# Nanobody replacements against a VapC toxin

Target, a bacterial VapC family toxin from a type II toxin-antitoxin system: MSLGLLLESHAALWRIAAPDRLSGPARRALAEPRTRLHVSVVTAWELEMKAARGKLPLPPTLWGRMVEAGITFLPVSMAHALLAARLPLHHRDPIDRMIVAQAMTEGLTLVTKDPAAVAYGLPVLW

Starting binder, a nanobody (VHH) of 117 residues: QVQLQESGGGLVEAGGSLRLSCLGSGLASSFYNVGWFRQAPGKEREFVASIYIKNDRTNYADSVKGRFTISRDNAKNTVYLQMSSLKPEDTAVYYCAGYTKTAERVWGQGTQVTVSS

A model of the two together, with the target as the first chain:
């Protein structure tokens, strides 16, 4: 089975808008043609909320460019929500905990600069 | 109620090998992941290795990469930690732990590993 990645919100934005901010290993994994790429719908919610409040300049083409890059958007299931609610507060941000829960439930490797995900027992790529 | 039980701990000389076992009732049907954590005296519990049940994807702490291997035998409901090139710094209580599909964190009771010089 090919490698499946879930890009944390910063990594997702950087993949499209600022690829030089990605680590070498992250860039190589994201460029591999057989790698399955995912971004959570909660990332879309988070980034669009920040843009709506003037906190983040968001390219208007961002979501279309993610689709063109082969990214599949991962919806939130009941299993994701229940696990996220019970995860310990290694990540205090509930969006970060949801993304961890989704990676765990779906068996995905999390692409993130923040190593705190290792405390949850997840594979992390950076 | 889902439970995890460790075994295989003991005393081993530096450079030696040891295999830990973690038996879990309904392991393949009940867990998203199972992994190993350890706690040395006076230290916080730390991650060692984990395996996703869905696809056998593994992850390792940097301190054990190349020396430890996590694996599982679905027919036996068991997750293994093969430890080699052991160092005194690996001395700890080793815990098996996982997240269930009902979103609960389950811990075993621990097994002592002591690595002597």
């Amino acid at each position: 089975m090919s490698l499946g990645l879930l890009l944390e919100s910063h990594a997702a934005l950087w993949r499209i808008a600022a690829p030089d901010r990605l680590s070498g290993p992250a860039r190589r994994a994201l460029a591999e043609p057989r790698t399955r790429l995912h971004v959570s719908v909660v990332t879309a919610w988070e980034l669009e909320m920040k843009a709506a409040r003037g906190k983040l300049p968001l390219p208007p083409t961002l979501w279309g460019r993610m689709v063109e890059a082969g990214i599949t958007f991962l919806p939130v299931s009941m299993a994701h929500a229940l696990l996220a609610a019970r995860l310990p507060l290694h990540h205090r941000d509930p969006i970060d905990r949801m993304i961890v829960a989704q990676a765990m439930t779906e068996g995905l490797t999390l692409v993130t600069k923040d190593p705190a995900a290792v405390a949850y027992g997840l594979p992390v790529l950076w | 109620q889902v439970q995890l039980q460790e075994s295989g701990g003991g005393l081993v000389e530096a450079g030696g090998s040891l295999r830990l076992s973690c038996l879990g009732s309904g392991l393949a049907s009940s867990f998203y992941n199972v992994g190993w954590f350890r706690q040395a005296p006076g230290k916080e519990r730390e991650f060692v290795a984990s395996i996703y049940i869905k696809n056998d994807r593994t992850n390792y702490a940097d301190s054990v990469k190349g020396r430890f291997t996590i694996s599982r035998d679905n027919a036996k409901n068991t997750v293994y930690l093969q430890m080699s090139s052991l160092k005194p710094e690996d001395t700890a209580v080793y815990y098996c732990a996982g997240y269930t599909k009902t979103a609960e964190r389950v811990w075993g009771q621990g097994t002592q590993v002591t690595v002597s010089s």

The site combines the target's N-terminus with residues from the stretches A79–P88, A103–T109 and V118–V124. It offers nonpolar side chains such as L83, M104, L122 and P123, alongside the charged R86 and E106. Numbering is sequential along each chain, not by an antibody scheme.

All structures and binding outcomes here come from computer prediction, not from measurement. Each design is made from and compared with the best so far, called the template. The first template is the starting nanobody, which has no reliable predicted position on the target.

## Y52->L

What happens when leucine replaces the binder's Y52, a CDR2 residue whose starting contacts cannot be assigned?

Result: Predicted affinity is about the same, and the template stays. L52 rests against target G107 and P123, with no evident benefit.

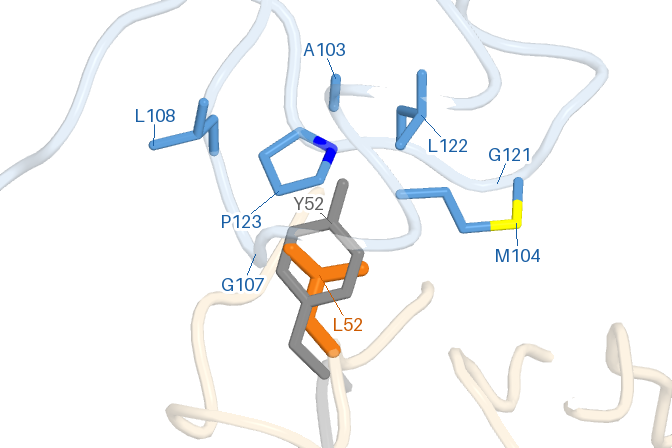
Y52->L, with the old side chain in gray, the new one in orange and target residues, including G107 and P123, in blue. Each close-up shows one of several predicted models, with close polar atoms joined by dashes; a bond that most other predictions lack is treated as absent in the text.

## R105->L

The binder's R105, in CDR3, also has no defined contacts. What does exchanging its positive charge for a nonpolar leucine do?

Result: Predicted affinity is far higher, and this design becomes the template. L105 only grazes target P88, too little to explain the gain. Removing a long, charged side chain may help CDR3 settle against the target.

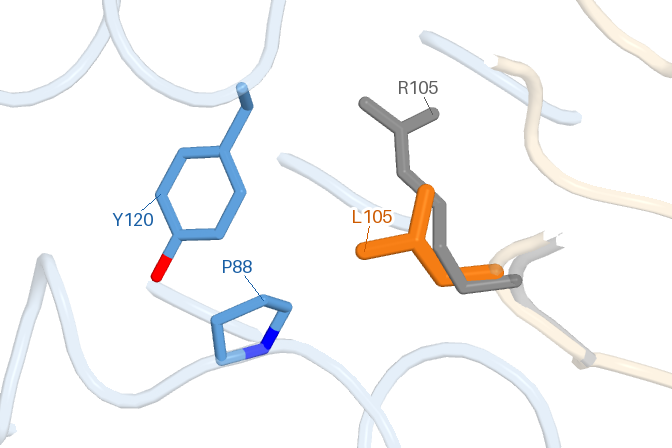
R105->L beside target P88 and Y120.

## N33->S

In the new template, N33 of CDR1 hydrogen-bonds to the backbone of target G121. How does the smaller serine fare there?

Result: Predicted affinity is much lower, and the nanobody can no longer be placed reliably. Serine may be too short to fill this part of the interface.

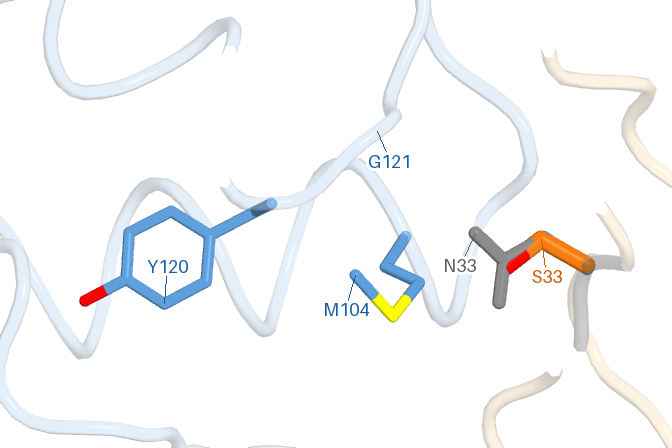
N33->S near target M104, Y120 and G121.

## Y32->H

The binder's Y32, in CDR1, lies against the target's helical residues L83 and T105. What if it becomes histidine?

Result: The design has far lower predicted affinity and no dependable binding mode. Histidine's smaller, more polar ring probably covers the nonpolar surface of target L83 less well. Y32 stays.

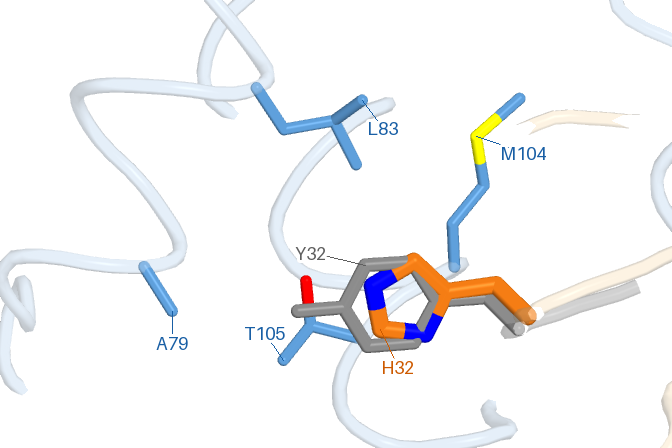
Y32->H with target A79, L83, M104 and T105.

## Y52->L and T102->S

The template's Y52 hydrogen-bonds to the backbone of target A103 and L108 and sits against M104, G107, L108, L122 and P123. In CDR3, the backbone of T102 hydrogen-bonds to target R86. What follows from leucine at 52 and serine at 102?

Result: Predicted affinity is far lower, so neither is kept. L52 retains only target G107 and P123, and S102 scarcely reaches target R86, although binder N33 gains a hydrogen bond to the backbone of target Y120. Either replacement could be responsible.

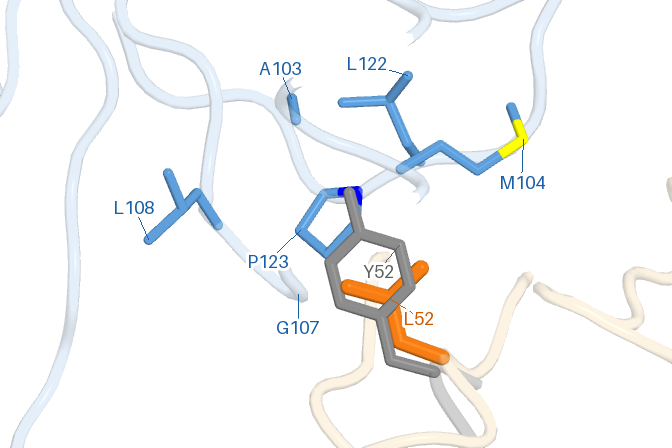
Y52->L among target A103, M104, G107, L108 and P123.

## Y52->I

How does isoleucine, branched close to the main chain, compare with the binder's Y52, which bonds to the backbone of target A103 and L108?

Result: It gives much lower predicted affinity and no trustworthy placement. Isoleucine has neither a hydroxyl nor a flat ring, so it probably cannot reproduce tyrosine's bonding or fit.

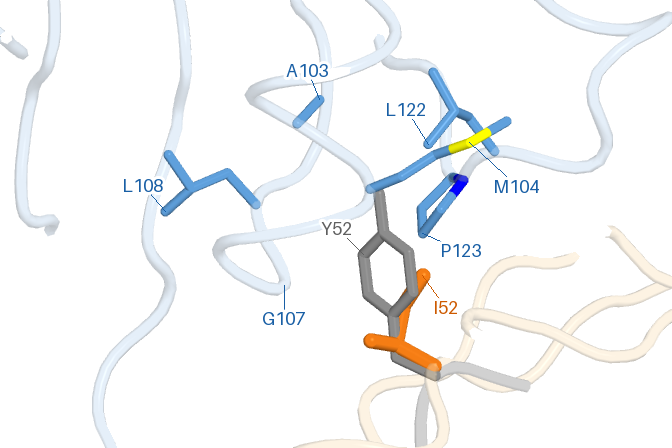
Y52->I near target A103, M104, L108 and P123.

## S30->N and Y52->L

The binder's S30, in CDR1, makes no lasting target contact, while Y52 lies among target M104, G107, L108 and P123. What do asparagine at 30 and leucine at 52 do together?

Result: Predicted affinity is far lower, and the template is unchanged. N30 finds no stable partner, L52 touches only target G107 and P123, and binder N33 again gains a bond to the backbone of target Y120. Losing tyrosine is the likelier cause, though this pair does not isolate it.

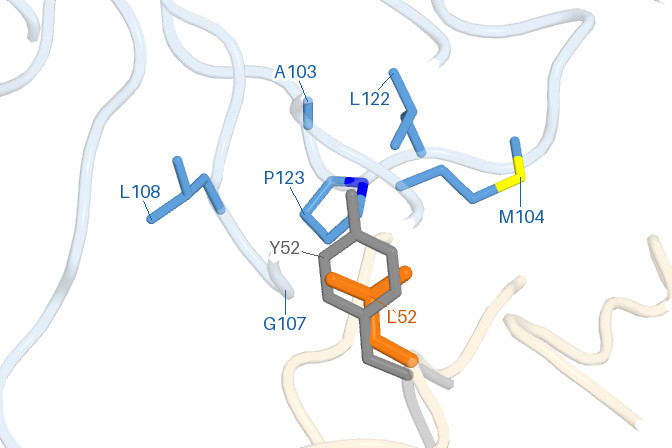
Y52->L beside target G107, L108, L122 and P123.

## Y99->W

In CDR3, the binder's Y99 nestles against target L83, L87, P88 and M104. What is the effect of a larger aromatic, tryptophan?

Result: Predicted affinity is much lower, with no well-defined complex. Tryptophan suits nonpolar surfaces in general, but its fused rings may not fit this space.

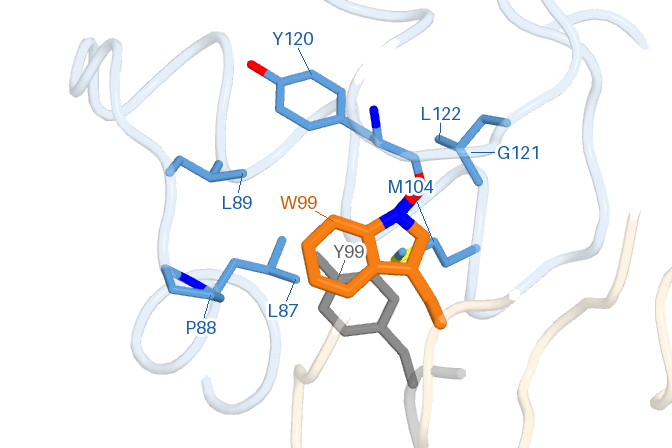
Y99->W with target L87, P88, M104 and Y120.

## N33->R

What if the binder's N33, hydrogen-bonded to the backbone of target G121, becomes a long, positively charged arginine?

Result: The design comes out far lower in predicted affinity, and its position on the target is uncertain. Arginine may crowd the interface or bring charge into mostly nonpolar surroundings.

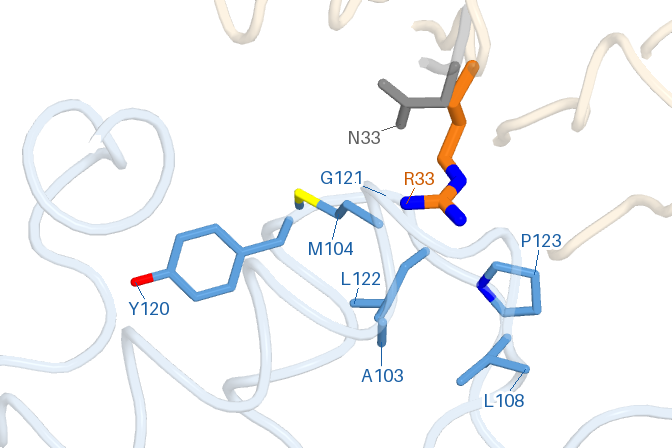
N33->R near target M104, Y120, G121 and L122.

## Y52->E and K54->S

In CDR2, Y52 bonds to the backbone of target A103 and L108, and K54 forms a salt bridge with target E106. How do glutamate at 52 and serine at 54 fare?

Result: Predicted affinity is far lower, and no reliable complex emerges. The pair removes both the ring and the salt bridge while adding negative charge near target E106. Any of these could contribute.

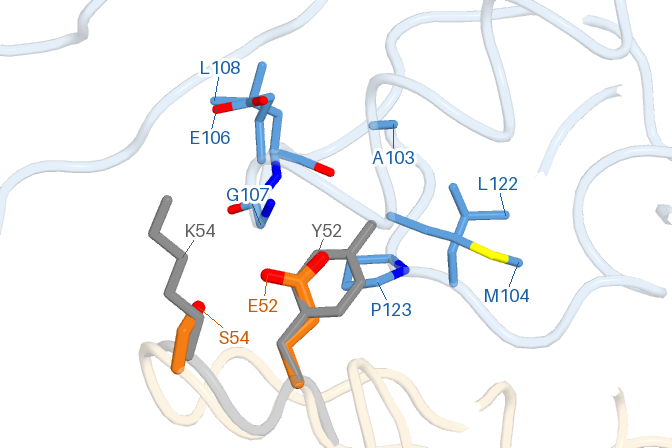
Y52->E and K54->S laid onto the template's pose, with target A103, E106, G107 and L108.

## A28->S and N33->L

In CDR1, A28 has no persistent target contact, and N33 hydrogen-bonds to the backbone of target G121. What happens with serine at 28 and leucine at 33?

Result: Predicted affinity is far higher, and both replacements join L105 in the template. S28 has no persistent contact either, while L33 presses against target M104 and L122. Packing is lost between binder S50 and target G121, and between binder Y52 and target L122. Leucine, close to asparagine in size but nonpolar, plausibly suits this hydrophobic patch better, though a contribution from S28 cannot be excluded.

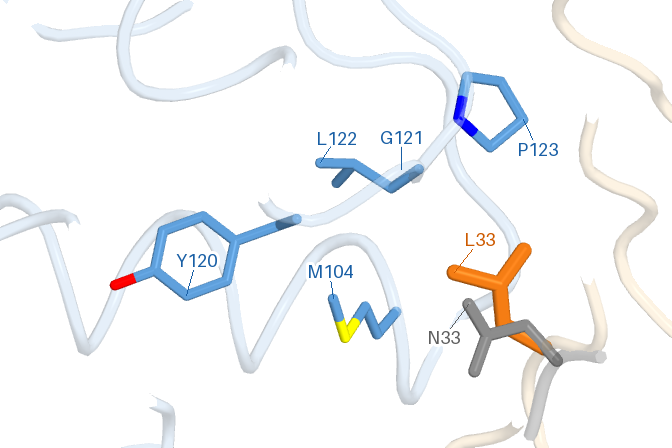
N33->L with target M104, G121 and L122.

## Y99->V

The template's Y99 now touches target L87, P88 and M104. How does a compact valine compare?

Result: Predicted affinity is lower, so Y99 stays. V99 meets target L83 and M104 but loses L87 and P88, suggesting that it is too short to span the patch.

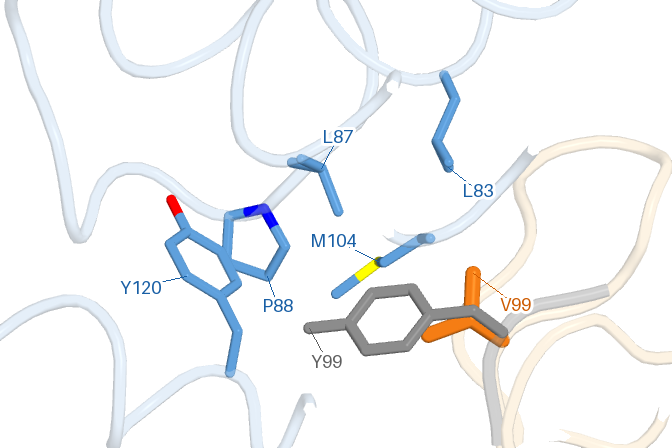
Y99->V among target L83, L87, P88 and M104.

## Y52->L on the L33 template

Here the binder's Y52 bonds to the backbone of target A103 and L108 and contacts M104, G107, L108 and P123. What does leucine do as the sole replacement?

Result: It makes predicted affinity far lower. L52 keeps only target G107 and P123. Binder R57 loses its bond to the backbone of target M1, while binder S50 regains packing against target G121. Tyrosine's ring and hydroxyl appear central to this interface. The same replacement probably made little difference at the start because there was no settled interface to disrupt.

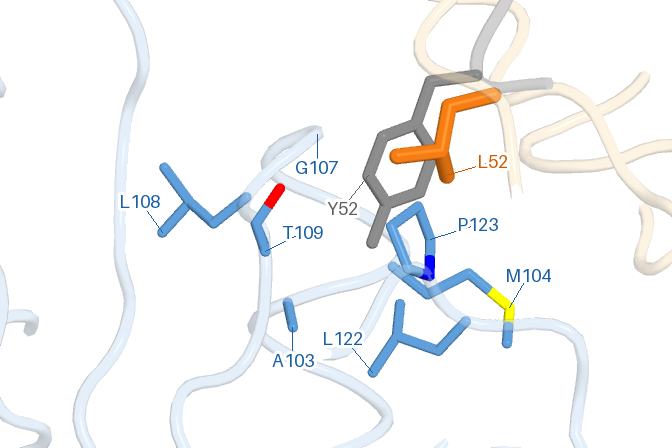
Y52->L with target A103, M104, G107, L108 and P123.

## Y52->M and Y99->M

The binder's Y52 bonds to the backbone of target A103 and L108, and its Y99 covers target L87, P88 and M104. What if both become flexible methionines?

Result: Predicted affinity is much lower, and the nanobody has no clear placement. Methionine probably substitutes poorly for a rigid ring with a hydroxyl, but the effects of the two replacements cannot be separated.

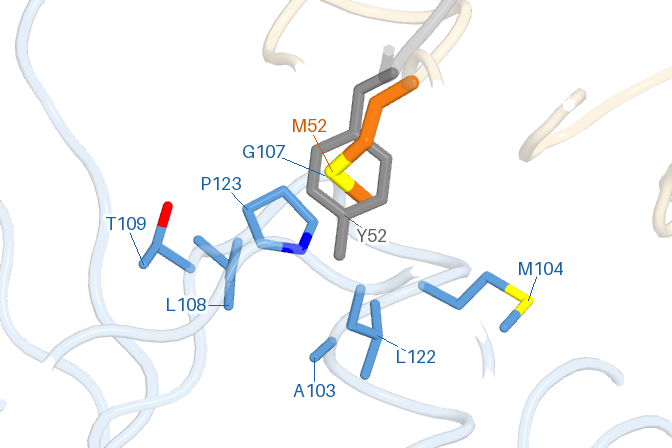
Y52->M near target A103, M104, L108 and P123.

## L33->F and Y99->V

The binder's L33 contacts target M104 and L122, and its Y99 contacts target L87, P88 and M104. What comes of enlarging the first to phenylalanine and shrinking the second to valine?

Result: The pair has far lower predicted affinity. F33 lies against target G121 and L122, V99 touches only target L83, and binder Y32 loses target L83 and M104. Valine alone costs less, so phenylalanine seems to add to the loss, perhaps by disturbing the packing around target M104.

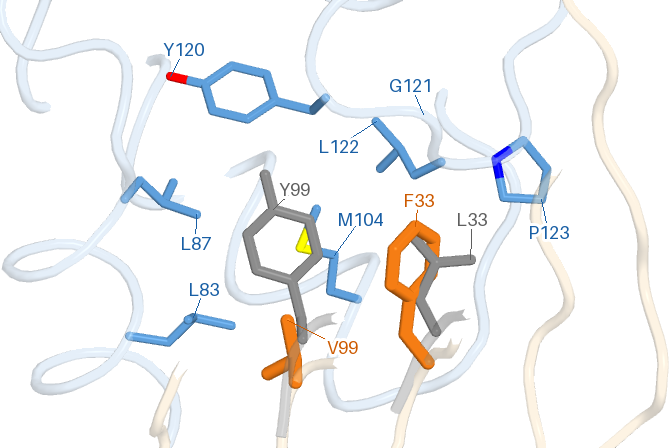
L33->F and Y99->V with target L83, L87, M104, G121 and L122.

## L33->H and N59->F

The binder's L33 rests on target M104 and L122. Its N59, in CDR2, bonds to the backbone of target L122 and touches L122 and P123. How do histidine at 33 and phenylalanine at 59 fare?

Result: Predicted affinity is far lower. H33 touches target M104 and bonds to the backbone of Y120, while F59 spreads over target V118, L122, P123 and V124 without asparagine's hydrogen bond. Binder Y32 loses target M104, and binder R57 its bond to target M1. The wider packing apparently cannot offset the lost bonds or a more polar residue at 33.

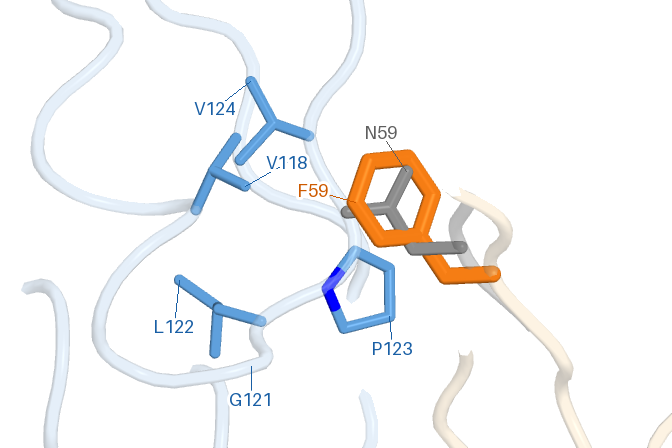
N59->F beside target V118, L122, P123 and V124.

## L33->F and R57->Q

The binder's L33 sits against target M104 and L122, while R57, in CDR2, bonds to the backbone of target M1 and leans on L3. What do phenylalanine at 33 and glutamine at 57 change?

Result: Predicted affinity is much lower, and the template stands. F33 contacts target M104, G121, L122 and P123. Q57 keeps target L3 and bonds to the backbone of G4 and G107, and binder Y99 gains target Y120. However, binder F47 loses target G121, and binder S50 and N59 lose their bonds to the backbone of target G121 and L122. The bulkier F33 may push the binder off that loop, though Q57 could share responsibility.

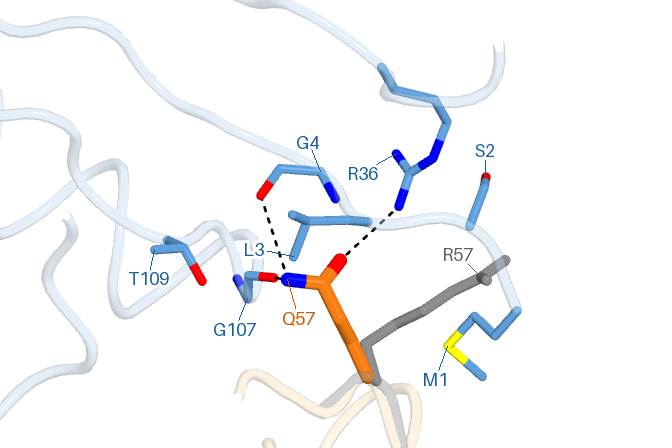
R57->Q, with the old binder laid onto the new pose, near target M1, L3, G4 and G107.

## The final design

The best design carries A28->S, N33->L and R105->L: QVQLQESGGGLVEAGGSLRLSCLGSGLSSSFYLVGWFRQAPGKEREFVASIYIKNDRTNYADSVKGRFTISRDNAKNTVYLQMSSLKPEDTAVYYCAGYTKTAELVWGQGTQVTVSS

Its predicted affinity is far higher than the starting nanobody's, and its interface is modelled with confidence.

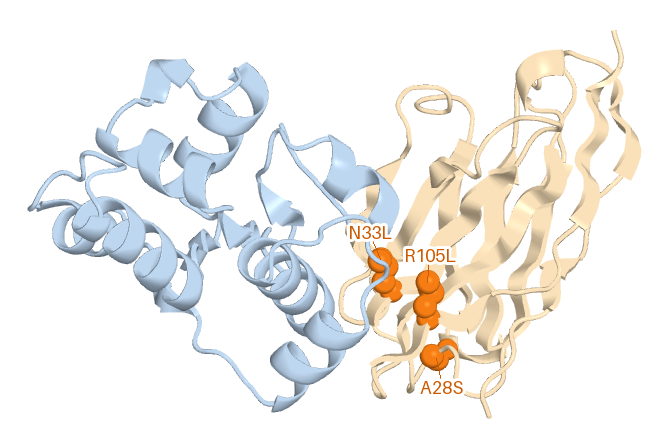
The final complex, with the target in pale blue, the binder in pale orange and the side chains from A28->S, N33->L and R105->L as orange spheres.

## What does this target want from a binder?

The predictions favor close nonpolar packing around target M104, supplied by binder Y32, L33, Y52 and Y99. Tyrosine is preferred at 32, 52 and 99, and at 52 it also bonds to the target backbone. Position 33 appears to suit a medium-sized nonpolar side chain. At 105, beside target P88, leucine is strongly favored over arginine.

Around this core, the favored design has polar CDR2 residues bonded to the target's backbone: binder S50 to G121, N55 to G107, R57 to M1 and N59 to L122. Framework F47 covers target V118 and G121. In CDR3, the backbone of T102 bonds to target R86, and the binder's small A103 fits against target L82, L83 and R86. None of these supporting positions is tested alone.

The predictions argue against replacing the core tyrosines, even with other hydrophobic or aromatic residues, and against tiny, charged or, less certainly, aromatic side chains at 33. They also disfavor designs that broaden packing while giving up hydrogen bonds to the target's G121–L122 backbone.